# Mutating a Minibinder Against an Aphid Fibroblast Growth Factor

The surface covered by the binder lay across several strands and loops of a fibroblast growth factor from Aphidinae. It combined a patch of leucine, isoleucine, proline and tyrosine side chains with an exposed arginine and an aspartate-rich loop. The binder, a helical protein of 74 residues, met this surface mainly with its second and third helices.

Target sequence: MDQQEEKIQTCNGAASNHLLSNVHVSYGHSSQKNQKPVIIDKRAIKHYGRRMKLNCRHGYNILILQNGTVSSSDDDIDSHCIMEFTSISPGHVRIKGVEANLFLAMNKDGLLYGEADPNNNSTIFIEQPEGPYSAYLSLKYQRKKWYVAIKKNGKIKLGPTTKRGQHATHFLTIIV

Starting binder: GLDEAVRRFLDAYREQERAVRAGTMTRESLQELRRLLHEVADAASDSPDEIAIVRFLVQAYNELLRELAYSLAQ

Folding the sequences together gives this model.
């Protein structure tokens, strides 16, 4: 009780991430199932505009490891899953693994890798909305329609085997 | 529909908040909560309001992960 109320009481604007949790739990004391306005706090969204995790529709996060390997994991607390997005132009982004300090990139074989040179065009992706999901099309290989994707078993899906609309290409961007 | 998916997510979310505080959170229960989050995303239309609901629930999930990581570091 006190911890739940304390989170609501101590969660001011700066701690808006806890505000959603506090609202739901404290509203558990008040049975707040009427409306999502209790759930939605626009302040929390404003605080997380740059860093996020790419959680695929199959439940895995993209990881960029220090050695340049791109893999995936269902371990949500691994710091290698934290990405920083940089907008280059409307719909065009670079995605940097913060821990590894390497950019997500795709090579000529459609393999994802970590690229140290941010100016390498292999690091540019076109962000395409798929309802509440996003898909990431390689700019360099856009005519081939190669997407960032994770298979249902958690392995990275090679670009040549990807197709727009496949669930493997759909990601939620979880803002950290 | 979306309202039903949201309700299922919120019920599980509240249970997991209690589990984090009690030290009984499991990897499987966290994965189930994430699955329910994807059910909300799957039920949402392209409308900005429904997409905003998904984003907000994604934020709630991430906040729970942050609290779990803090608890494990203690």
């Amino acid at each position: 009780m006190d911890q739940q109320e304390e989170k609501i009481q101590t969660c001011n604007g700066a701690a808006s991430n806890h505000l959603l949790s506090n609202v739901h739990v404290s509203y558990g004391h008040s049975s707040q199932k009427n409306q999502k306005p209790v759930i939605i706090d626009k302040r929390a969204i404003k605080h997380y505009g740059r860093r996020m995790k790419l959680n695929c529709r199959h439940g895995y996060n993209i990881l960029i490891l220090q050695n340049g390997t791109v893999s995936s994991s269902d371990d949500d607390i691994d710091s290698h899953c934290i990405m920083e997005f940089t907008s280059i132009s409307p719909g065009h982004v670079r995605i940097k693994g913060v821990e590894a300090n390497l950019f997500l990139a795709m090579n000529k074989d459609g393999l994802l890798y970590g690229e140290a040179d941010p100016n390498n065009n292999s690091t540019i992706f076109i962000e395409q909305p798929e309802g509440p999901y996003s898909a990431y099309l390689s700019l360099k290989y856009q005519r081939k329609k190669w997407y960032v994707a994770i298979k249902k078993n958690g392995k990275i899906k090679l670009g040549p085997t990807t197709k727009r609309g496949q669930h493997a290409t759909h990601f939620l961007t979880i803002i950290v | 529909g979306l309202d039903e998916a949201v309700r299922r997510f919120l019920d599980a979310y509240r249970e997991q908040e209690r589990a984090v505080r009690a030290g009984t959170m499991t990897r499987e229960s966290l994965q189930e909560l994430r699955r329910l989050l994807h059910e909300v995303a799957d039920a949402a239309s392209d409308s900005p309001d429904e997409i905003a609901i998904v984003r907000f629930l994604v934020q709630a999930y991430n906040e729970l992960l942050r609290e779990l990581a803090y608890s494990l570091a203690q």

All structures and outcomes here were computed, so every statement about binding is a prediction rather than a measurement. Each trial mutated the reference, the best binder found so far, which was initially the starting design.

## Trial 1: F56M

Binder Phe56, in helix 3, rested against target Ile39 and Ile40. F56M was predicted to be tolerated, without gain, and the reference was kept. The binder shifted and Met56 met target Leu20, so one hydrophobic contact may simply have replaced another.

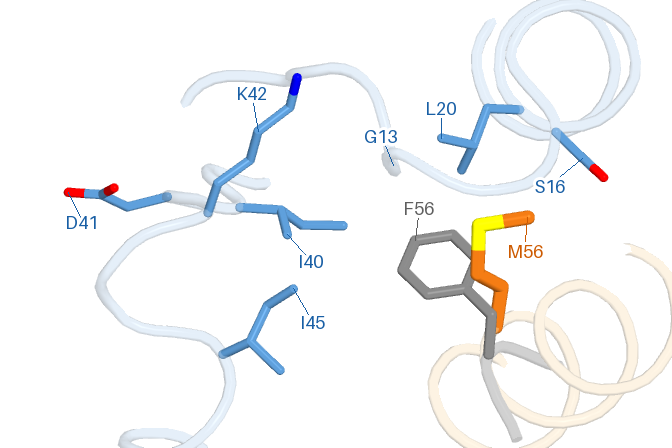
F56M with target residues including Leu20 and Ile40, the old side chain in gray, the new in orange and the target in blue. Here and below, any dashes link polar atoms that lie close in one sampled model; the text goes by what most predictions agree on, which may be fewer bonds.

## Trial 2: Q59N

Q59N shortened a helix 3 glutamine that grazed target Ala44. The calculation was indifferent, and the mutation was dropped. In a shifted pose, Asn59 only brushed target Tyr27 and Ile175, suggesting that neither amide contributed much.

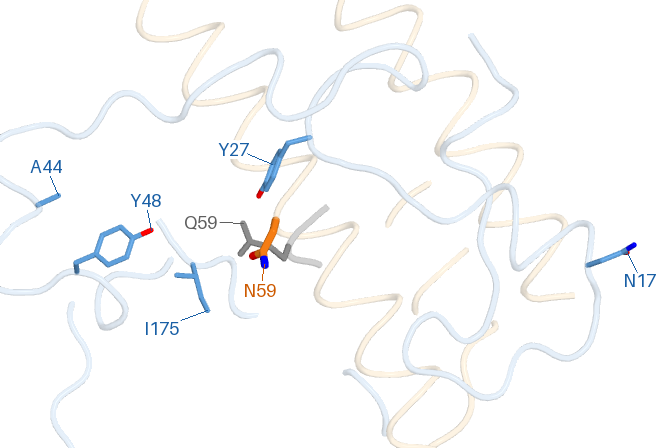
Q59N with target residues including Tyr27, Ala44 and Ile175.

## Trial 3: L10V, Y13F and Q59M

L10V and Y13F altered helix 1 residues with no consistent target contact, while Q59M replaced the glutamine beside target Ala44. The set performed about as well as the reference in silico and was not kept. With the binder repositioned, Val10 grazed target Tyr27, Phe13 met target Val23, and Met59 lay against target Ile45. These added hydrophobic contacts apparently offered no net benefit.

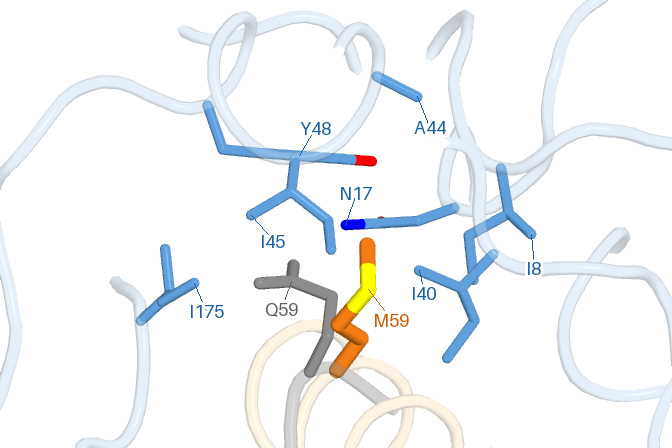
Q59M with target residues including Ala44 and Ile45.

## Trial 4: R7I

Binder Arg7, in helix 1, sat near another positive charge, target Lys33. R7I was predicted to be neutral, leaving the reference unchanged. The pose moved and Ile7 found no lasting partner, so the repulsion it removed was probably minor.

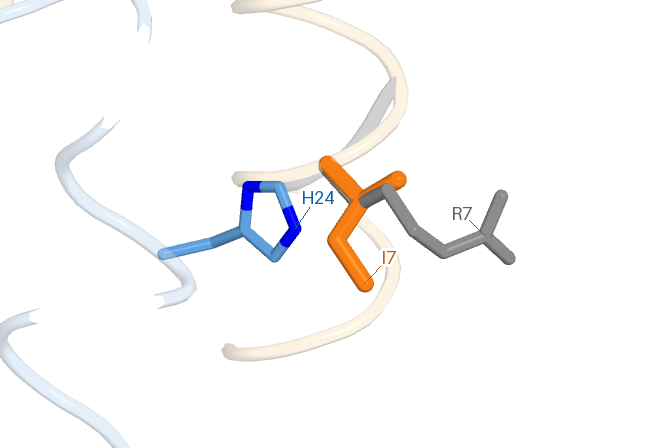
R7I with target His24, the old binder superimposed on the new pose.

## Trial 5: L65K

L65K introduced a positive charge where a helix 3 leucine leaned on target Asp76. The variant underperformed in silico and was discarded. It could not be placed reliably on the target, so its contacts were unknown. Although lysine can pair with aspartate, nearby target Lys53 and Ile77 may have made this a poor site for a long, positive side chain.

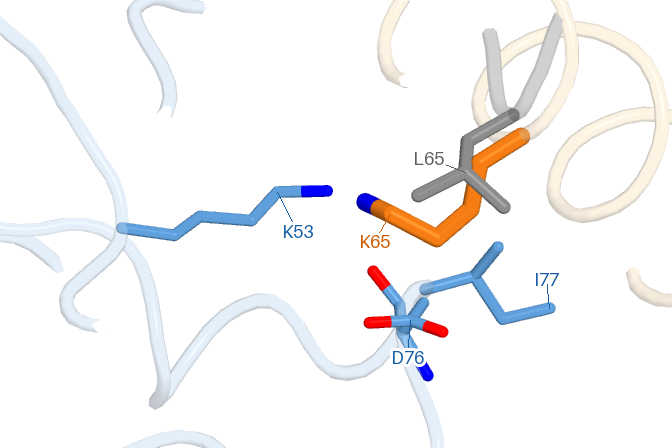
L65K laid onto the earlier pose, with target Lys53, Asp76 and Ile77.

## Trial 6: E17D

Binder Glu17, in helix 1, had no regular partner, and E17D shortened it while preserving its charge. The mutation was predicted to be tolerated but did not displace the reference. In the adjusted pose, Asp17 hydrogen-bonded to target Asn22, and binder Arg34 packed against target Asp76. These additions seemingly counted for little overall.

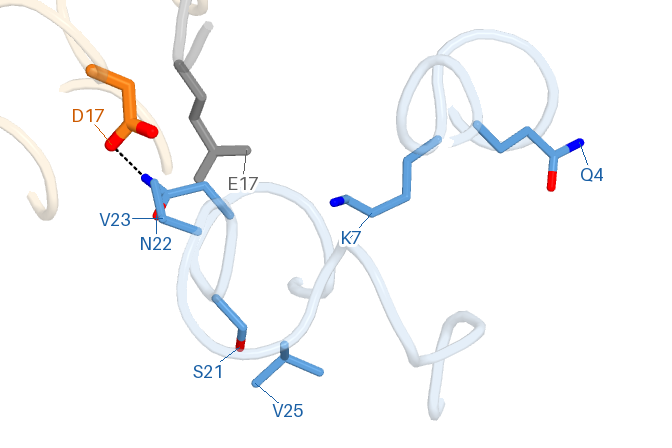
E17D with target residues including Lys7 and Asn22.

## Trial 7: R66Q

R66Q neutralized a helix 3 arginine that made no persistent contact with the target. It was favored by the calculation, and the variant became the reference. The pose shifted, with Gln66 just reaching target Val176. So light a contact did not explain the improvement.

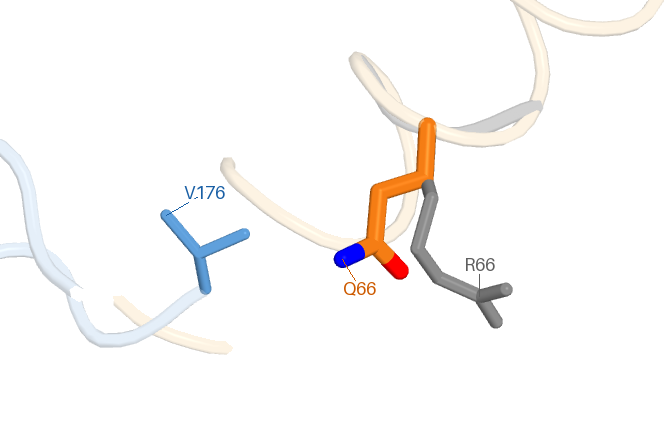
R66Q with target Val176, the old binder superimposed on the new pose.

## Trial 8: V58M

Binder Val58, in helix 3, packed against target Ile174. V58M outperformed the reference in silico by a large margin and was carried forward with R66Q. Met58 spanned target Leu172, Thr173 and Ile174. As the binder resettled, its Gln31 hydrogen-bonded to the backbone of target Asp74, and its Leu68 met target Ile77. The longer, flexible methionine probably covered this largely hydrophobic strand more fully than the short, branched valine could.

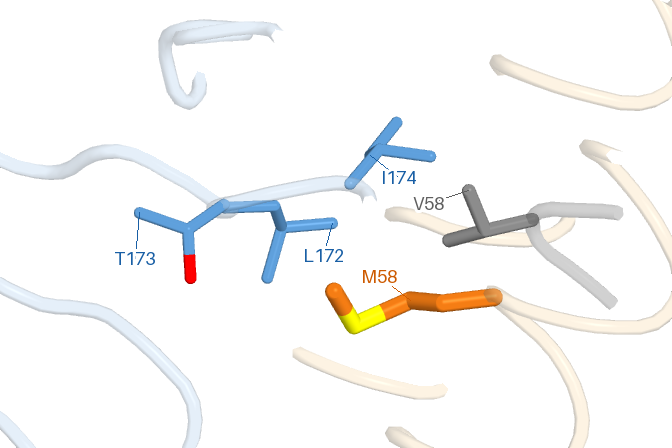
V58M with target Leu172, Thr173 and Ile174.

## Trial 9: Q31G, H38L and I53L

In helix 2, Q31G removed the side chain bonded to the backbone of target Asp74. H38L replaced a histidine that hydrogen-bonded to target Asn55, Tyr133 and the Cys56 backbone while packing against target Arg57, Tyr133 and Leu172. I53L altered a helix 3 residue without a stable partner.

The combination was strongly disfavored by the calculation and was rejected. Gly31 grazed target Asp76, Leu38 retained only target Leu172, and Leu53 remained unengaged. The shifted pose added contacts along helix 3 but separated binder Ala41 from target Pro132 and binder Met58 from target Thr173. Losing the histidine's hydrogen bonds was a plausible cause, although glycine can also weaken a helix and no mutation was tested alone.

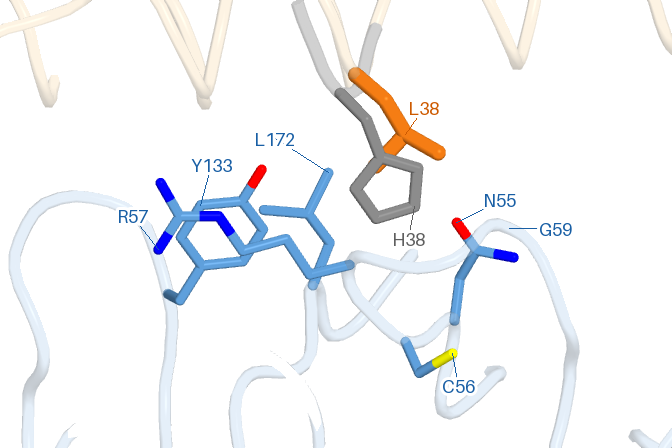
H38L with target residues including Asn55, Cys56, Arg57, Tyr133 and Leu172.

## Trial 10: A52R, I53Y and E63K

A52R and I53Y changed helix 3 residues lacking firm contacts, and E63K reversed the charge of one that skimmed target Leu19. Together they were predicted to be tolerated, and the reference stood. In the altered pose, Tyr53 lay against target Cys11 and Leu20, while Arg52 and Lys63 found no steady partners. The positions were probably peripheral, though opposing effects could have cancelled.

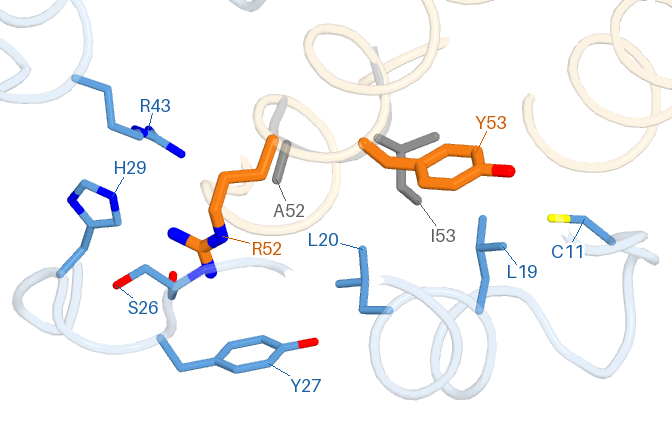
I53Y and A52R with target residues including Cys11 and Leu20, the old binder superimposed on the new pose.

## Trial 11: E17R

In the current reference, binder Glu17 rested against target His18. E17R was predicted to be severely damaging and was not adopted. Arg17 held no consistent contact, although the binder moved and its Leu10 met target Leu19. Since aspartate had been tolerated in an earlier background, positive charge or extra length may have been responsible, but the contacts did not account for so large an effect.

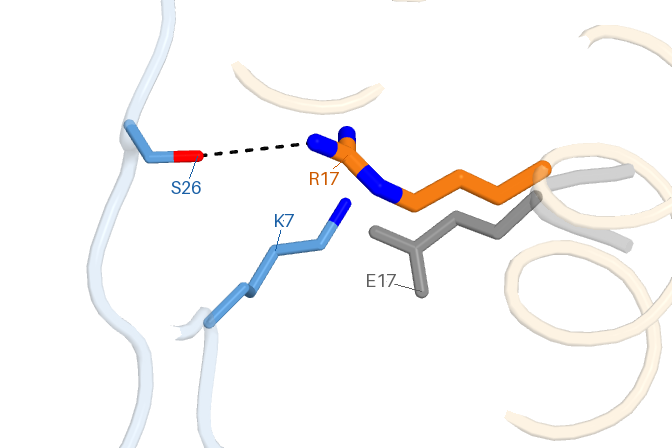
E17R with target Lys7 and Ser26, the old binder superimposed on the new pose.

## Trial 12: V40A

V40A trimmed a helix 2 valine that did not steadily touch the target. The calculation showed no clear preference, so valine stayed. Ala40 was likewise unengaged, while a change of pose brought binder Ala41 against target Leu172. Position 40 appeared to contribute little directly to the interface.

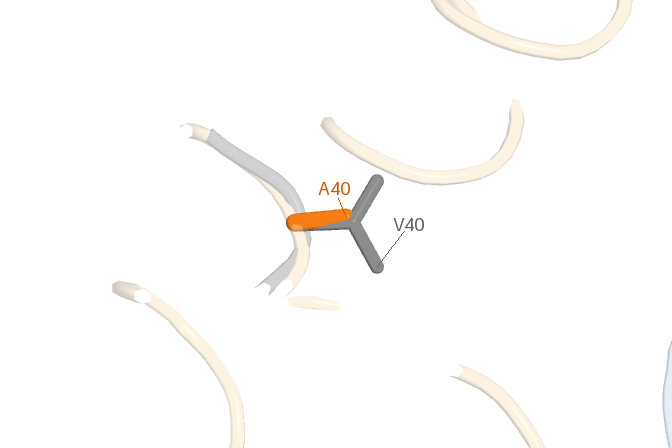
V40A with the old binder superimposed on the new pose and no target residue close enough to draw.

## Trial 13: R34Q, D42N and V54S

R34Q replaced a helix 2 arginine that packed and formed a salt bridge with target Asp76 and hydrogen-bonded to the backbones of target Gly59 and Asp74. D42N neutralized an aspartate paired with target Arg57 and hydrogen-bonded to target Tyr133. V54S put a hydroxyl where a helix 3 valine covered target Pro132.

The variant underperformed greatly in silico and was discarded. No trustworthy pose emerged. Removing salt bridges and hydrophobic packing together probably undermined the interface, but each mutation's share was unknown.

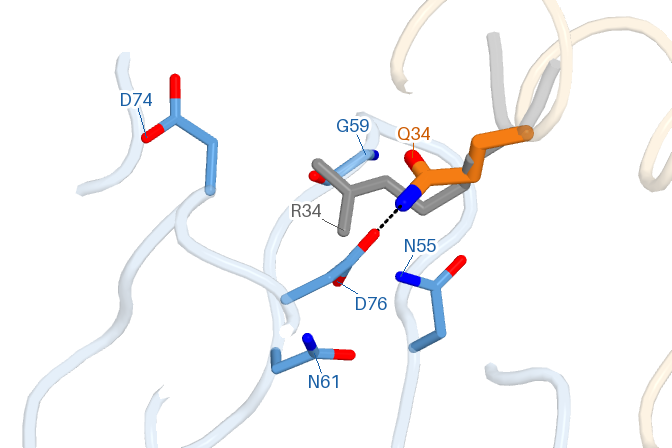
R34Q with target residues including Gly59, Asp74 and Asp76.

## Trial 14: F56M

F56M was applied again, now to a reference in which binder Phe56 lay against target Ile8. It was disfavored by the calculation, and phenylalanine was retained. Met56 only brushed target Ile8 and Val25. In the shifted pose, binder Leu10 and Gln31 gained contacts with target Leu19 and Asp74, respectively, while binder Arg27 and Ala41 lost their packing against target Ile77 and Pro132. Unlike in trial 1, methionine found no substantial replacement contact, which may explain why the same mutation fared differently.

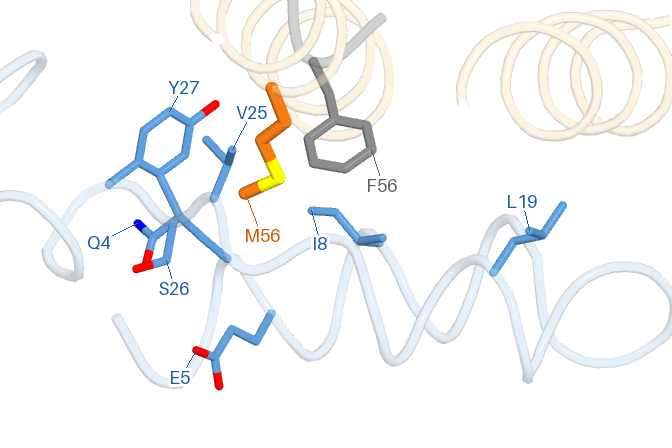
F56M with target residues including Ile8, Leu19 and Val25.

## Trial 15: Q31R, Y61F and L65A

Q31R replaced the glutamine bonded to the backbone of target Asp74. In helix 3, Y61F removed the hydroxyl from a tyrosine that hydrogen-bonded to target Asp76 and packed against it and target Ile174. L65A shortened the leucine touching target Asp76 and Ile77.

The set was predicted to be advantageous and became the reference. Arg31 formed a salt bridge with target Asp74, Phe61 preserved the ring's packing, and Ala65 lightly touched target Lys53, Asp76 and Ile77. As the pose adjusted, binder Leu30 met target Asp76 and binder Arg34 settled against target Asn55 and Gly59, while binder Ala41 left target Pro132. Better charge pairing with the acidic loop was a plausible explanation, but the gain could be assigned only to the three mutations together.

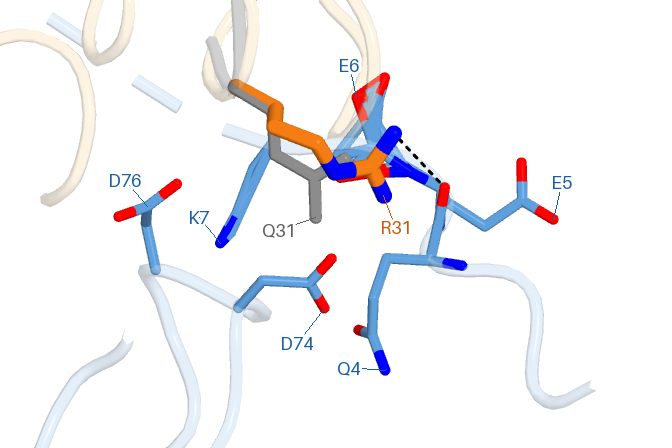
Q31R with target residues including Asp74 and Asp76, the old binder superimposed on the new pose.

## The resulting design

The best design came from trial 15 and carried Q31R, V58M, Y61F, L65A and R66Q. It far outperformed the starting binder in silico, and its interface was predicted with confidence.

Final binder: GLDEAVRRFLDAYREQERAVRAGTMTRESLRELRRLLHEVADAASDSPDEIAIVRFLMQAFNELAQELAYSLAQ

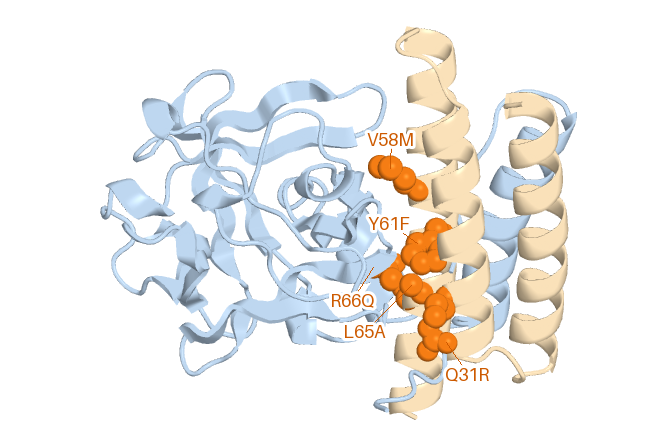
The final complex, with the target in pale blue, the binder in pale orange and side chains that differ from the start as orange spheres.

## What this target wants from a binder

The predictions favored hydrophobic coverage of the target strand from Leu172 to Ile174. Methionine at binder position 58 gave the clearest single gain, flanked by binder Leu37 and an aromatic ring at 61. Binder Ile51 and Val54 covered target Pro132.

Along helix 2, the favored design matched the target's polar groups. Binder Arg27, Arg31 and Arg34 paired with target Asp75, Asp74 and Asp76, respectively. Binder Asp42 paired with target Arg57, and binder His38 hydrogen-bonded to target Asn55, Cys56 and Tyr133. Support for these residues came from modelled contacts and grouped mutations, so their individual contributions remained uncertain.

The predictions argued against lysine at binder position 65, arginine at 17, and combinations that stripped helix 2 of its polar contacts. Phenylalanine was the safer choice at 56. Extra contacts with the target's N-terminal region, whose partners changed from pose to pose, brought no clear predicted benefit.